Biochemist: The target is a carrier domain-containing protein from Pseudonocardiaceae: MSAQPFHLEDLMDILEDKAGLPAADRTTDASLTLEAAGLDSLAFLAVQAALETRYGFELPDEGLQHAPFADLVAAVNERLDQVNVA

The starting antibody Fv, numbered sequentially along each chain, is: VH: QVQLQQWGAGLLKPSETLSLTCGVYGESLSKSIWSWVRQPPGKRLEWIGEIFRAGYTNYHPSLKSRVTISLDMSKNQFSLNLTSVTAADTAVYFCARIGSSNSNNIDPWGQGTLVTVSS VL: DIQMTQSPSFVSASVGDRVTITCRASQGIENFLAWYQQKPGKAPKLVIYAADNLQSGVPSRFSGSGSGTEFTLTISSLQPEDFATYYCQHFSSPSSFGQGTKLEIK

Structural biologist: All structures and binding outcomes here are predictions, with no experiments behind them.

Biochemist: What does VH Phe52Leu/Tyr56Asn do?

Structural biologist: It is expected to reduce affinity. In CDR-H2, Phe52 rests against target Pro60, Ala75, Glu78 and Arg79, while VH Tyr56 covers target Pro60, Gly63 and Leu64 and hydrogen-bonds to Asp71. Without both rings, the antibody cannot be placed reliably. Lost aromatic surface is a plausible cause, though neither substitution is isolated.

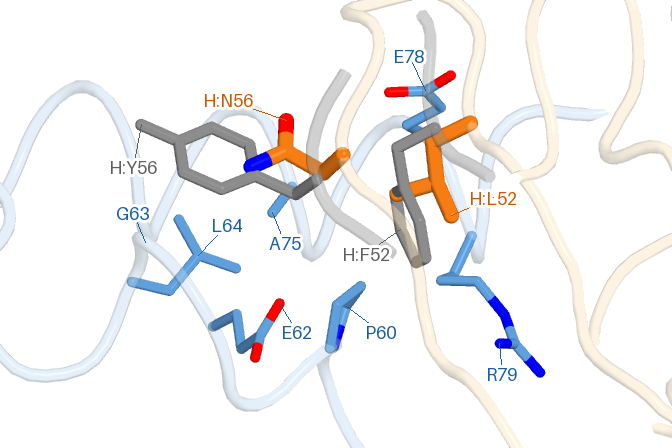
VH Phe52Leu/Tyr56Asn near target Pro60, Leu64 and Arg79, with old side chains gray, new ones orange and target residues blue. Throughout, dashed lines are the polar contacts of just the one model drawn; the text counts only contacts that most of the models share.

Biochemist: What about VL Glu30Trp?

Structural biologist: This variant is expected to enhance affinity and becomes the current lead. The CDR-L1 glutamate only grazes target Thr53, whereas tryptophan lies against Met1, Arg54 and Tyr55, probably offering them a broader surface. The antibody also repositions, gaining a salt bridge from VH Arg53 to target Glu78 and hydrogen bonds to target Gln82 and Glu52.

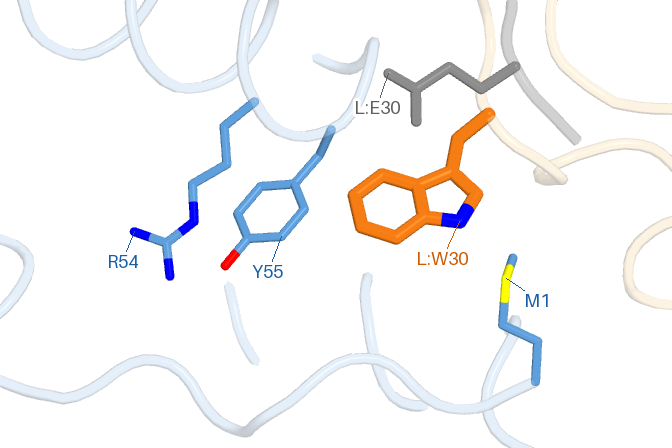
VL Glu30Trp beside target Met1, Arg54 and Tyr55, with the earlier binder superimposed on the new pose.

Biochemist: And VH Phe52Tyr?

Structural biologist: Affinity is expected to fall. Either ring meets target Pro60, Ala75 and Glu78, but with tyrosine the antibody moves and loses those hydrogen bonds to Gln82 and Glu52. The hydroxyl may be hard to accommodate, although the local contacts don't show why.

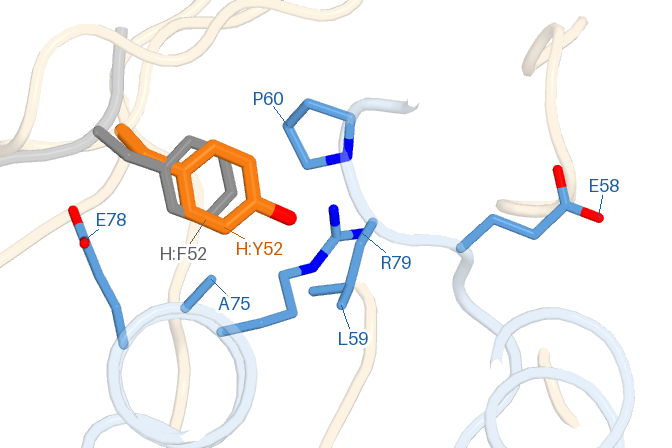
VH Phe52Tyr among target Pro60, Ala75, Glu78 and Arg79.

Biochemist: How does VH Tyr56His fare?

Structural biologist: It is expected to reduce affinity sharply. Tyrosine spans target Gly63, Leu64 and Ala67 and hydrogen-bonds to Asp71, while histidine yields no dependable complex. Its smaller, more polar ring probably cannot provide both the packing and the reach.

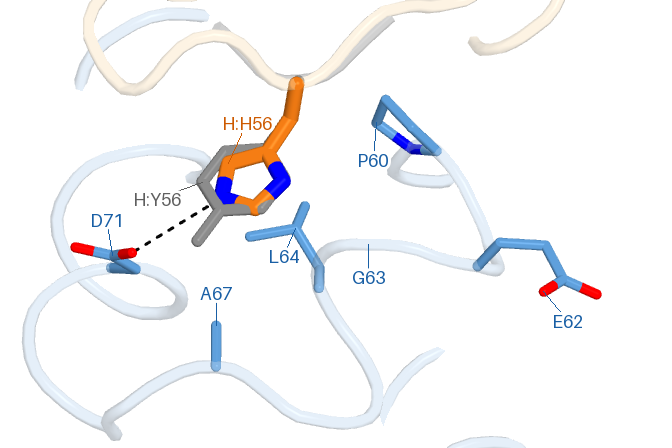
VH Tyr56His near target Gly63, Leu64, Ala67 and Asp71.

Biochemist: What happens with VL Ser93Gly/Pro94Arg?

Structural biologist: The pair is expected to enhance affinity, and joins VL Trp30 in the current lead. In CDR-L3, the serine only brushes target Glu58 and the proline has no lasting partner. Now glycine makes a backbone hydrogen bond to target Arg79, and arginine forms a salt bridge with Asp61. Positive charge should suit this acidic target loop, but the credit belongs to the pair.

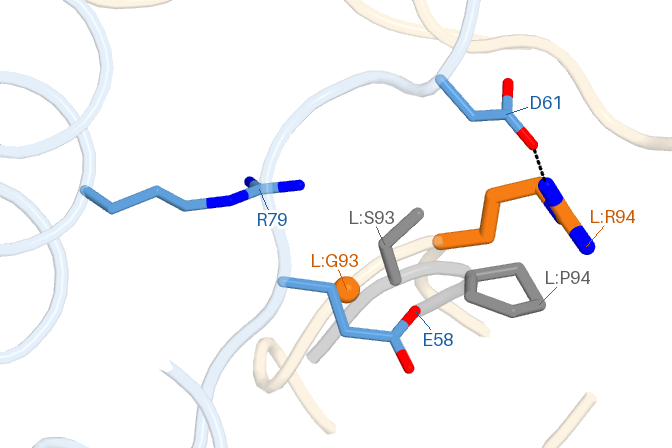
VL Ser93Gly/Pro94Arg with target Glu58, Asp61 and Arg79.

Biochemist: And VH Tyr56Val with VL Arg94Tyr?

Structural biologist: A large drop in affinity is expected. The substitutions remove the hydroxyl that bonds to target Asp71 and the charge that pairs with Asp61, and no convincing binding mode remains. Either loss could contribute.

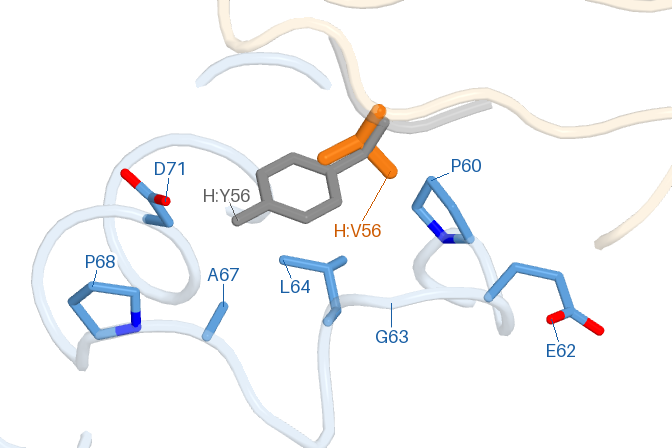
VH Tyr56Val superimposed on the earlier pose, near target Leu64, Ala67 and Asp71.

Biochemist: What does VL Phe91Tyr do?

Structural biologist: It is expected to enhance affinity, so the current lead takes it on. This CDR-L3 ring trades contact with target Gln82 for Val83. Meanwhile VH Ser100 gains a backbone hydrogen bond with target Gln82, and VH Ile33 meets target Arg79. The hydroxyl has no evident bonding partner, so the benefit may be indirect.

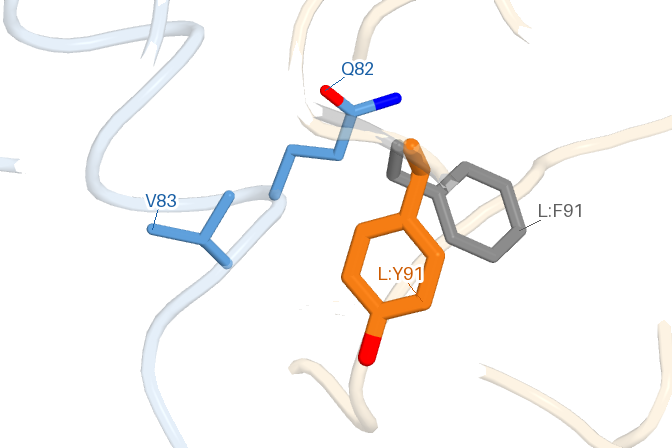
VL Phe91Tyr beside target Gln82 and Val83.

Biochemist: How about VH Arg53Trp?

Structural biologist: That is expected to reduce affinity greatly. The CDR-H2 arginine holds Glu78, on a target helix, through packing, a backbone hydrogen bond and a salt bridge. Tryptophan leaves the docking uncertain, plausibly because it brings bulk without the complementary charge.

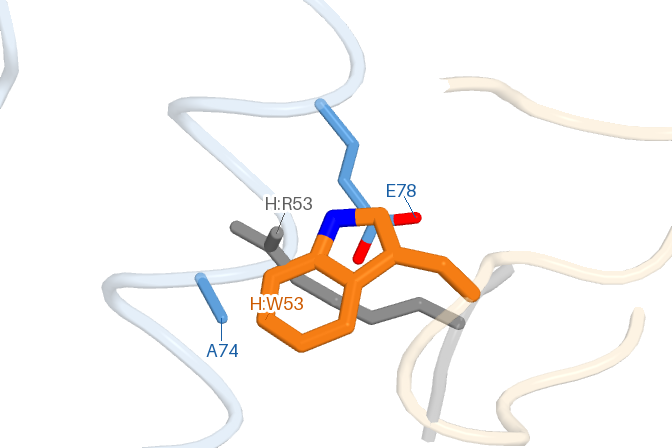
VH Arg53Trp overlaid on the earlier pose, near target Ala74 and Glu78.

Biochemist: And VL Tyr91Pro?

Structural biologist: Expected affinity falls steeply. Proline gives up the packing against target Val83 and merely skims Gly56. The antibody shifts, and VL Trp30 loses target Arg54 and Tyr55; a new salt bridge from VL Arg94 to target Glu58 does not compensate. The aromatic ring may help seat the surrounding loops.

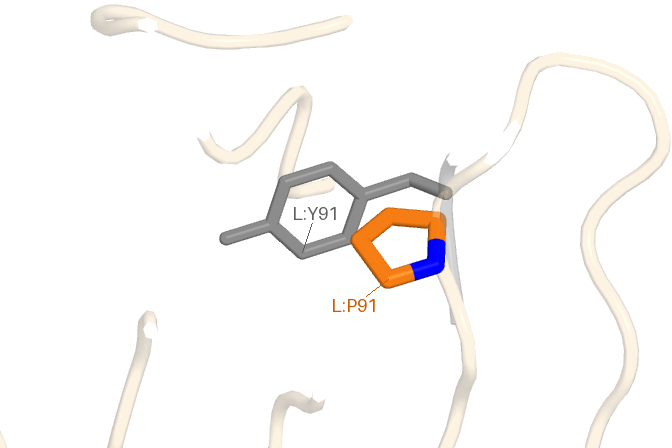
VL Tyr91Pro, with the earlier binder superimposed on the new pose and no target residue close enough to draw.

Biochemist: What comes of VL Gly93Glu?

Structural biologist: It is expected to reduce affinity substantially. In the current lead, glycine sits only lightly against target Glu58 and Arg79. Glutamate presses on Glu58 and comes near Glu52, suggesting repulsion between like charges. The bond from VH Ser100 to target Gln82 also disappears.

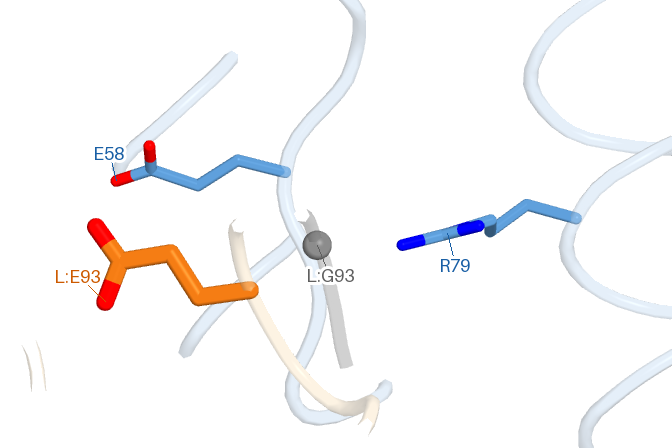
VL Gly93Glu near target Glu58 and Arg79.

Biochemist: What about VL Asn53Ile?

Structural biologist: Affinity is expected to stay about the same, and the current lead keeps asparagine. Isoleucine turns a glancing CDR-L2 contact with target Val85 into real packing, but that valine lies near the end of the chain, where extra contact may be worth little.

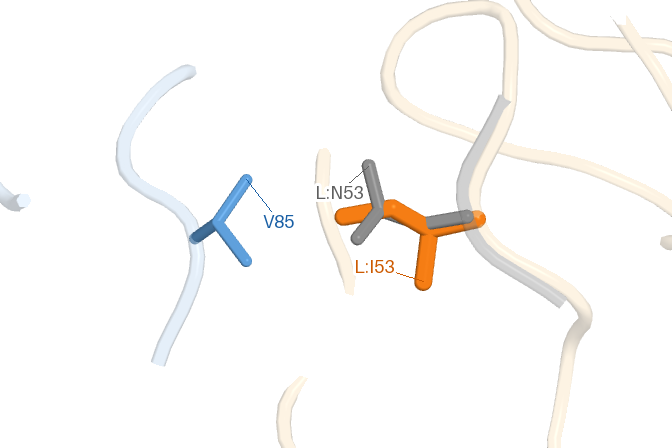
VL Asn53Ile beside target Val85.

Biochemist: How does VH Ile33Asp/Ile98Ser fare?

Structural biologist: Much weaker affinity is expected. In CDR-H1, Ile33 lies against target Glu78, Arg79 and Gln82, while Ile98 in CDR-H3 bonds to that glutamine through its backbone. The variant has no trustworthy placement. Aspartate might repel Glu78, and serine might alter the loop's shape, but their effects cannot be separated.

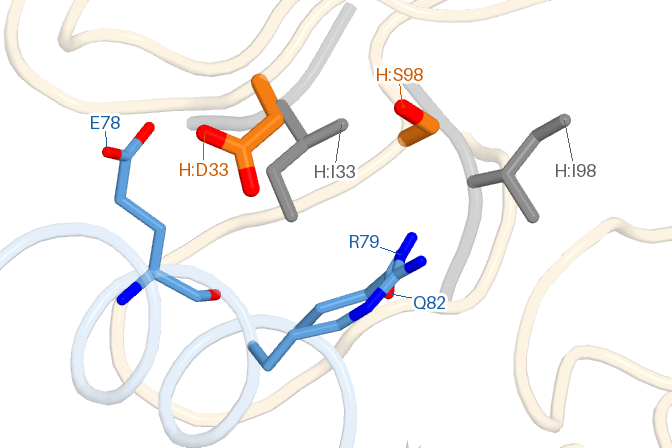
VH Ile33Asp/Ile98Ser overlaid on the earlier pose, with target Glu78, Arg79 and Gln82.

Biochemist: And VL Tyr91Gly/Gly93Ala?

Structural biologist: Together they are expected to reduce affinity markedly. Glycine loses target Val83, while alanine adds contact with Glu58. VL Trp30 again loses target Arg54 and Tyr55, and new VH contacts with target Glu62 bring no rescue. The resemblance to the proline variant points toward the missing ring, without clearing alanine.

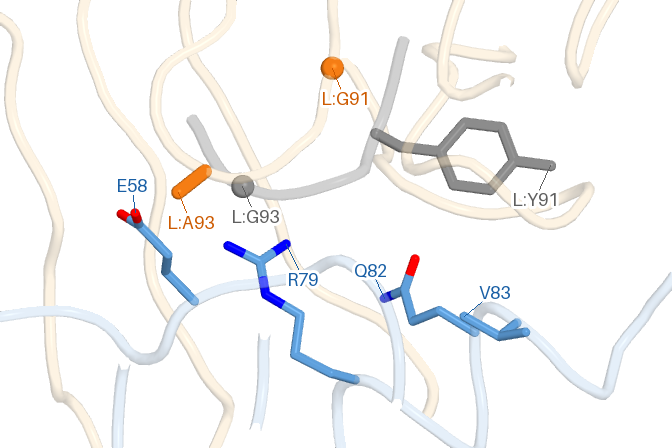
VL Tyr91Gly/Gly93Ala with target Glu58, Arg79, Gln82 and Val83.

Biochemist: What does VL Tyr91Leu/Arg94Asn do?

Structural biologist: Affinity is expected to drop a long way. Leucine hardly reaches target Gln82 and Val83, and asparagine loses the salt bridge to Asp61, which VH Lys64 picks up. Poorer packing and the missing charge could both matter.

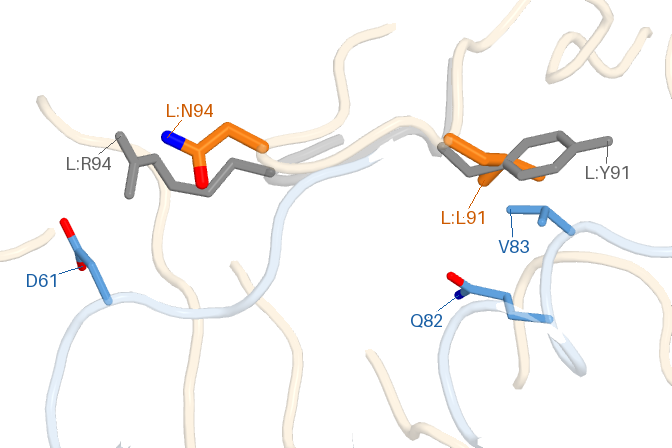
VL Tyr91Leu/Arg94Asn near target Asp61, Gln82 and Val83.

Biochemist: How about VH Arg53Tyr?

Structural biologist: It is expected to reduce affinity strongly. The backbone hydrogen bond to target Glu78 survives, but the salt bridge and packing go. Taken with the tryptophan variant, this suggests that the long, positive side chain is what counts.

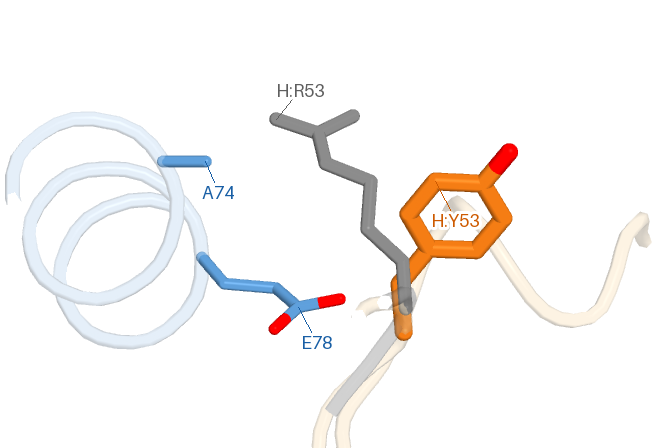
VH Arg53Tyr beside target Ala74 and Glu78.

Biochemist: And VH Glu50Tyr?

Structural biologist: A severe loss of affinity is expected. This CDR-H2 glutamate forms a salt bridge with target Arg79, and with tyrosine no credible complex emerges. The neutral ring removes the charge pairing and may also crowd the site.

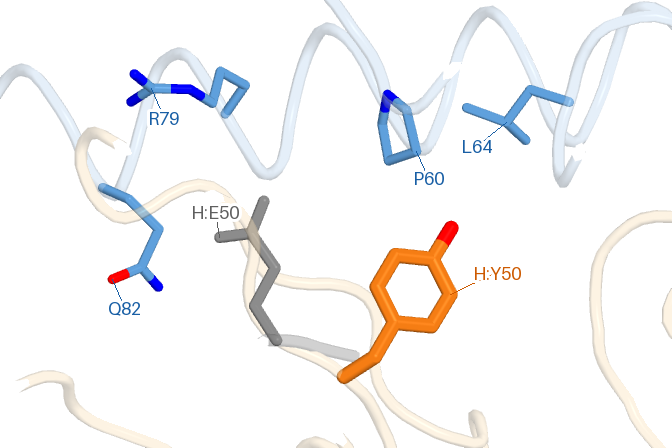
VH Glu50Tyr among target Pro60, Leu64, Arg79 and Gln82.

Biochemist: What happens with VL Ser92Phe?

Structural biologist: The substitution is expected to reduce affinity considerably. Serine shares a backbone hydrogen bond with target Glu58, which phenylalanine exchanges for packing against Glu52, Gly56 and Phe57. VH Ser100 also loses its bond to target Gln82, and VL Trp30 its contact with target Arg54. The added bulk probably disturbs the fit.

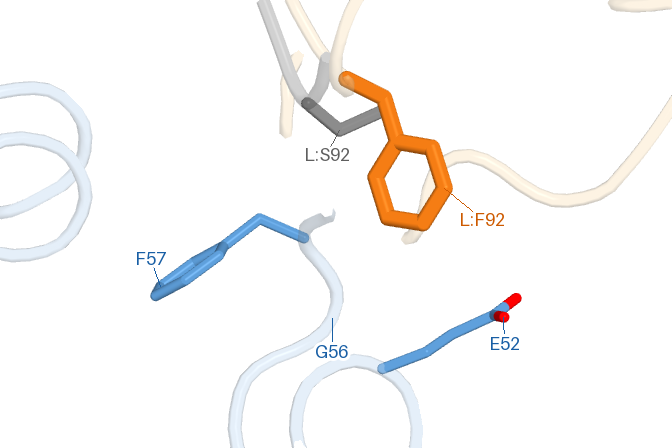
VL Ser92Phe near target Glu52, Gly56 and Phe57.

Biochemist: Which design comes out best overall?

Structural biologist: The one carrying VL Glu30Trp/Phe91Tyr/Ser93Gly/Pro94Arg, with VH unchanged. Its interface is modelled with confidence, and its expected affinity is far above that of the starting antibody.

Its sequence is: VH: QVQLQQWGAGLLKPSETLSLTCGVYGESLSKSIWSWVRQPPGKRLEWIGEIFRAGYTNYHPSLKSRVTISLDMSKNQFSLNLTSVTAADTAVYFCARIGSSNSNNIDPWGQGTLVTVSS VL: DIQMTQSPSFVSASVGDRVTITCRASQGIWNFLAWYQQKPGKAPKLVIYAADNLQSGVPSRFSGSGSGTEFTLTISSLQPEDFATYYCQHYSGRSSFGQGTKLEIK

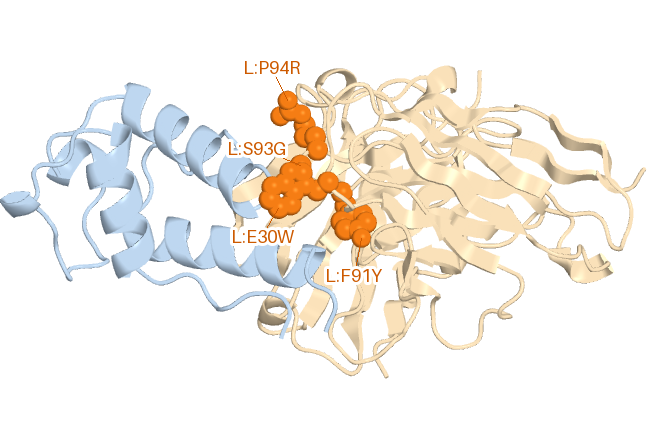
The whole final complex, with the target pale blue, the binder pale orange and the substituted side chains as orange spheres.

Biochemist: So what does this target want from a binder?

Structural biologist: The predictions favor matched charges: VH Glu50 opposite target Arg79, VH Arg53 opposite target Glu78, and probably VL Arg94 opposite target Asp61, although that position never changes alone.

They also favor particular aromatics. VH Phe52 sits between target Pro60 and the helix bearing Glu78, and VH Tyr56 covers the target's Leu64 loop while bonding to Asp71. VL Trp30 lies against target Arg54 and Tyr55, and VL Tyr91 against target Val83. Around target Gln82, VH Ile33 adds nonpolar packing, and VH Ile98 and Ser100 add backbone hydrogen bonds.

Small residues are preferred at VL 92 and 93. The predictions argue against acid beside target Glu52 and Glu58, against shrinking the key rings, and against replacing salt bridges or backbone hydrogen bonds with bulk. Even a hydroxyl depends on its setting: it is expected to enhance affinity at VL 91 and reduce it at VH 52.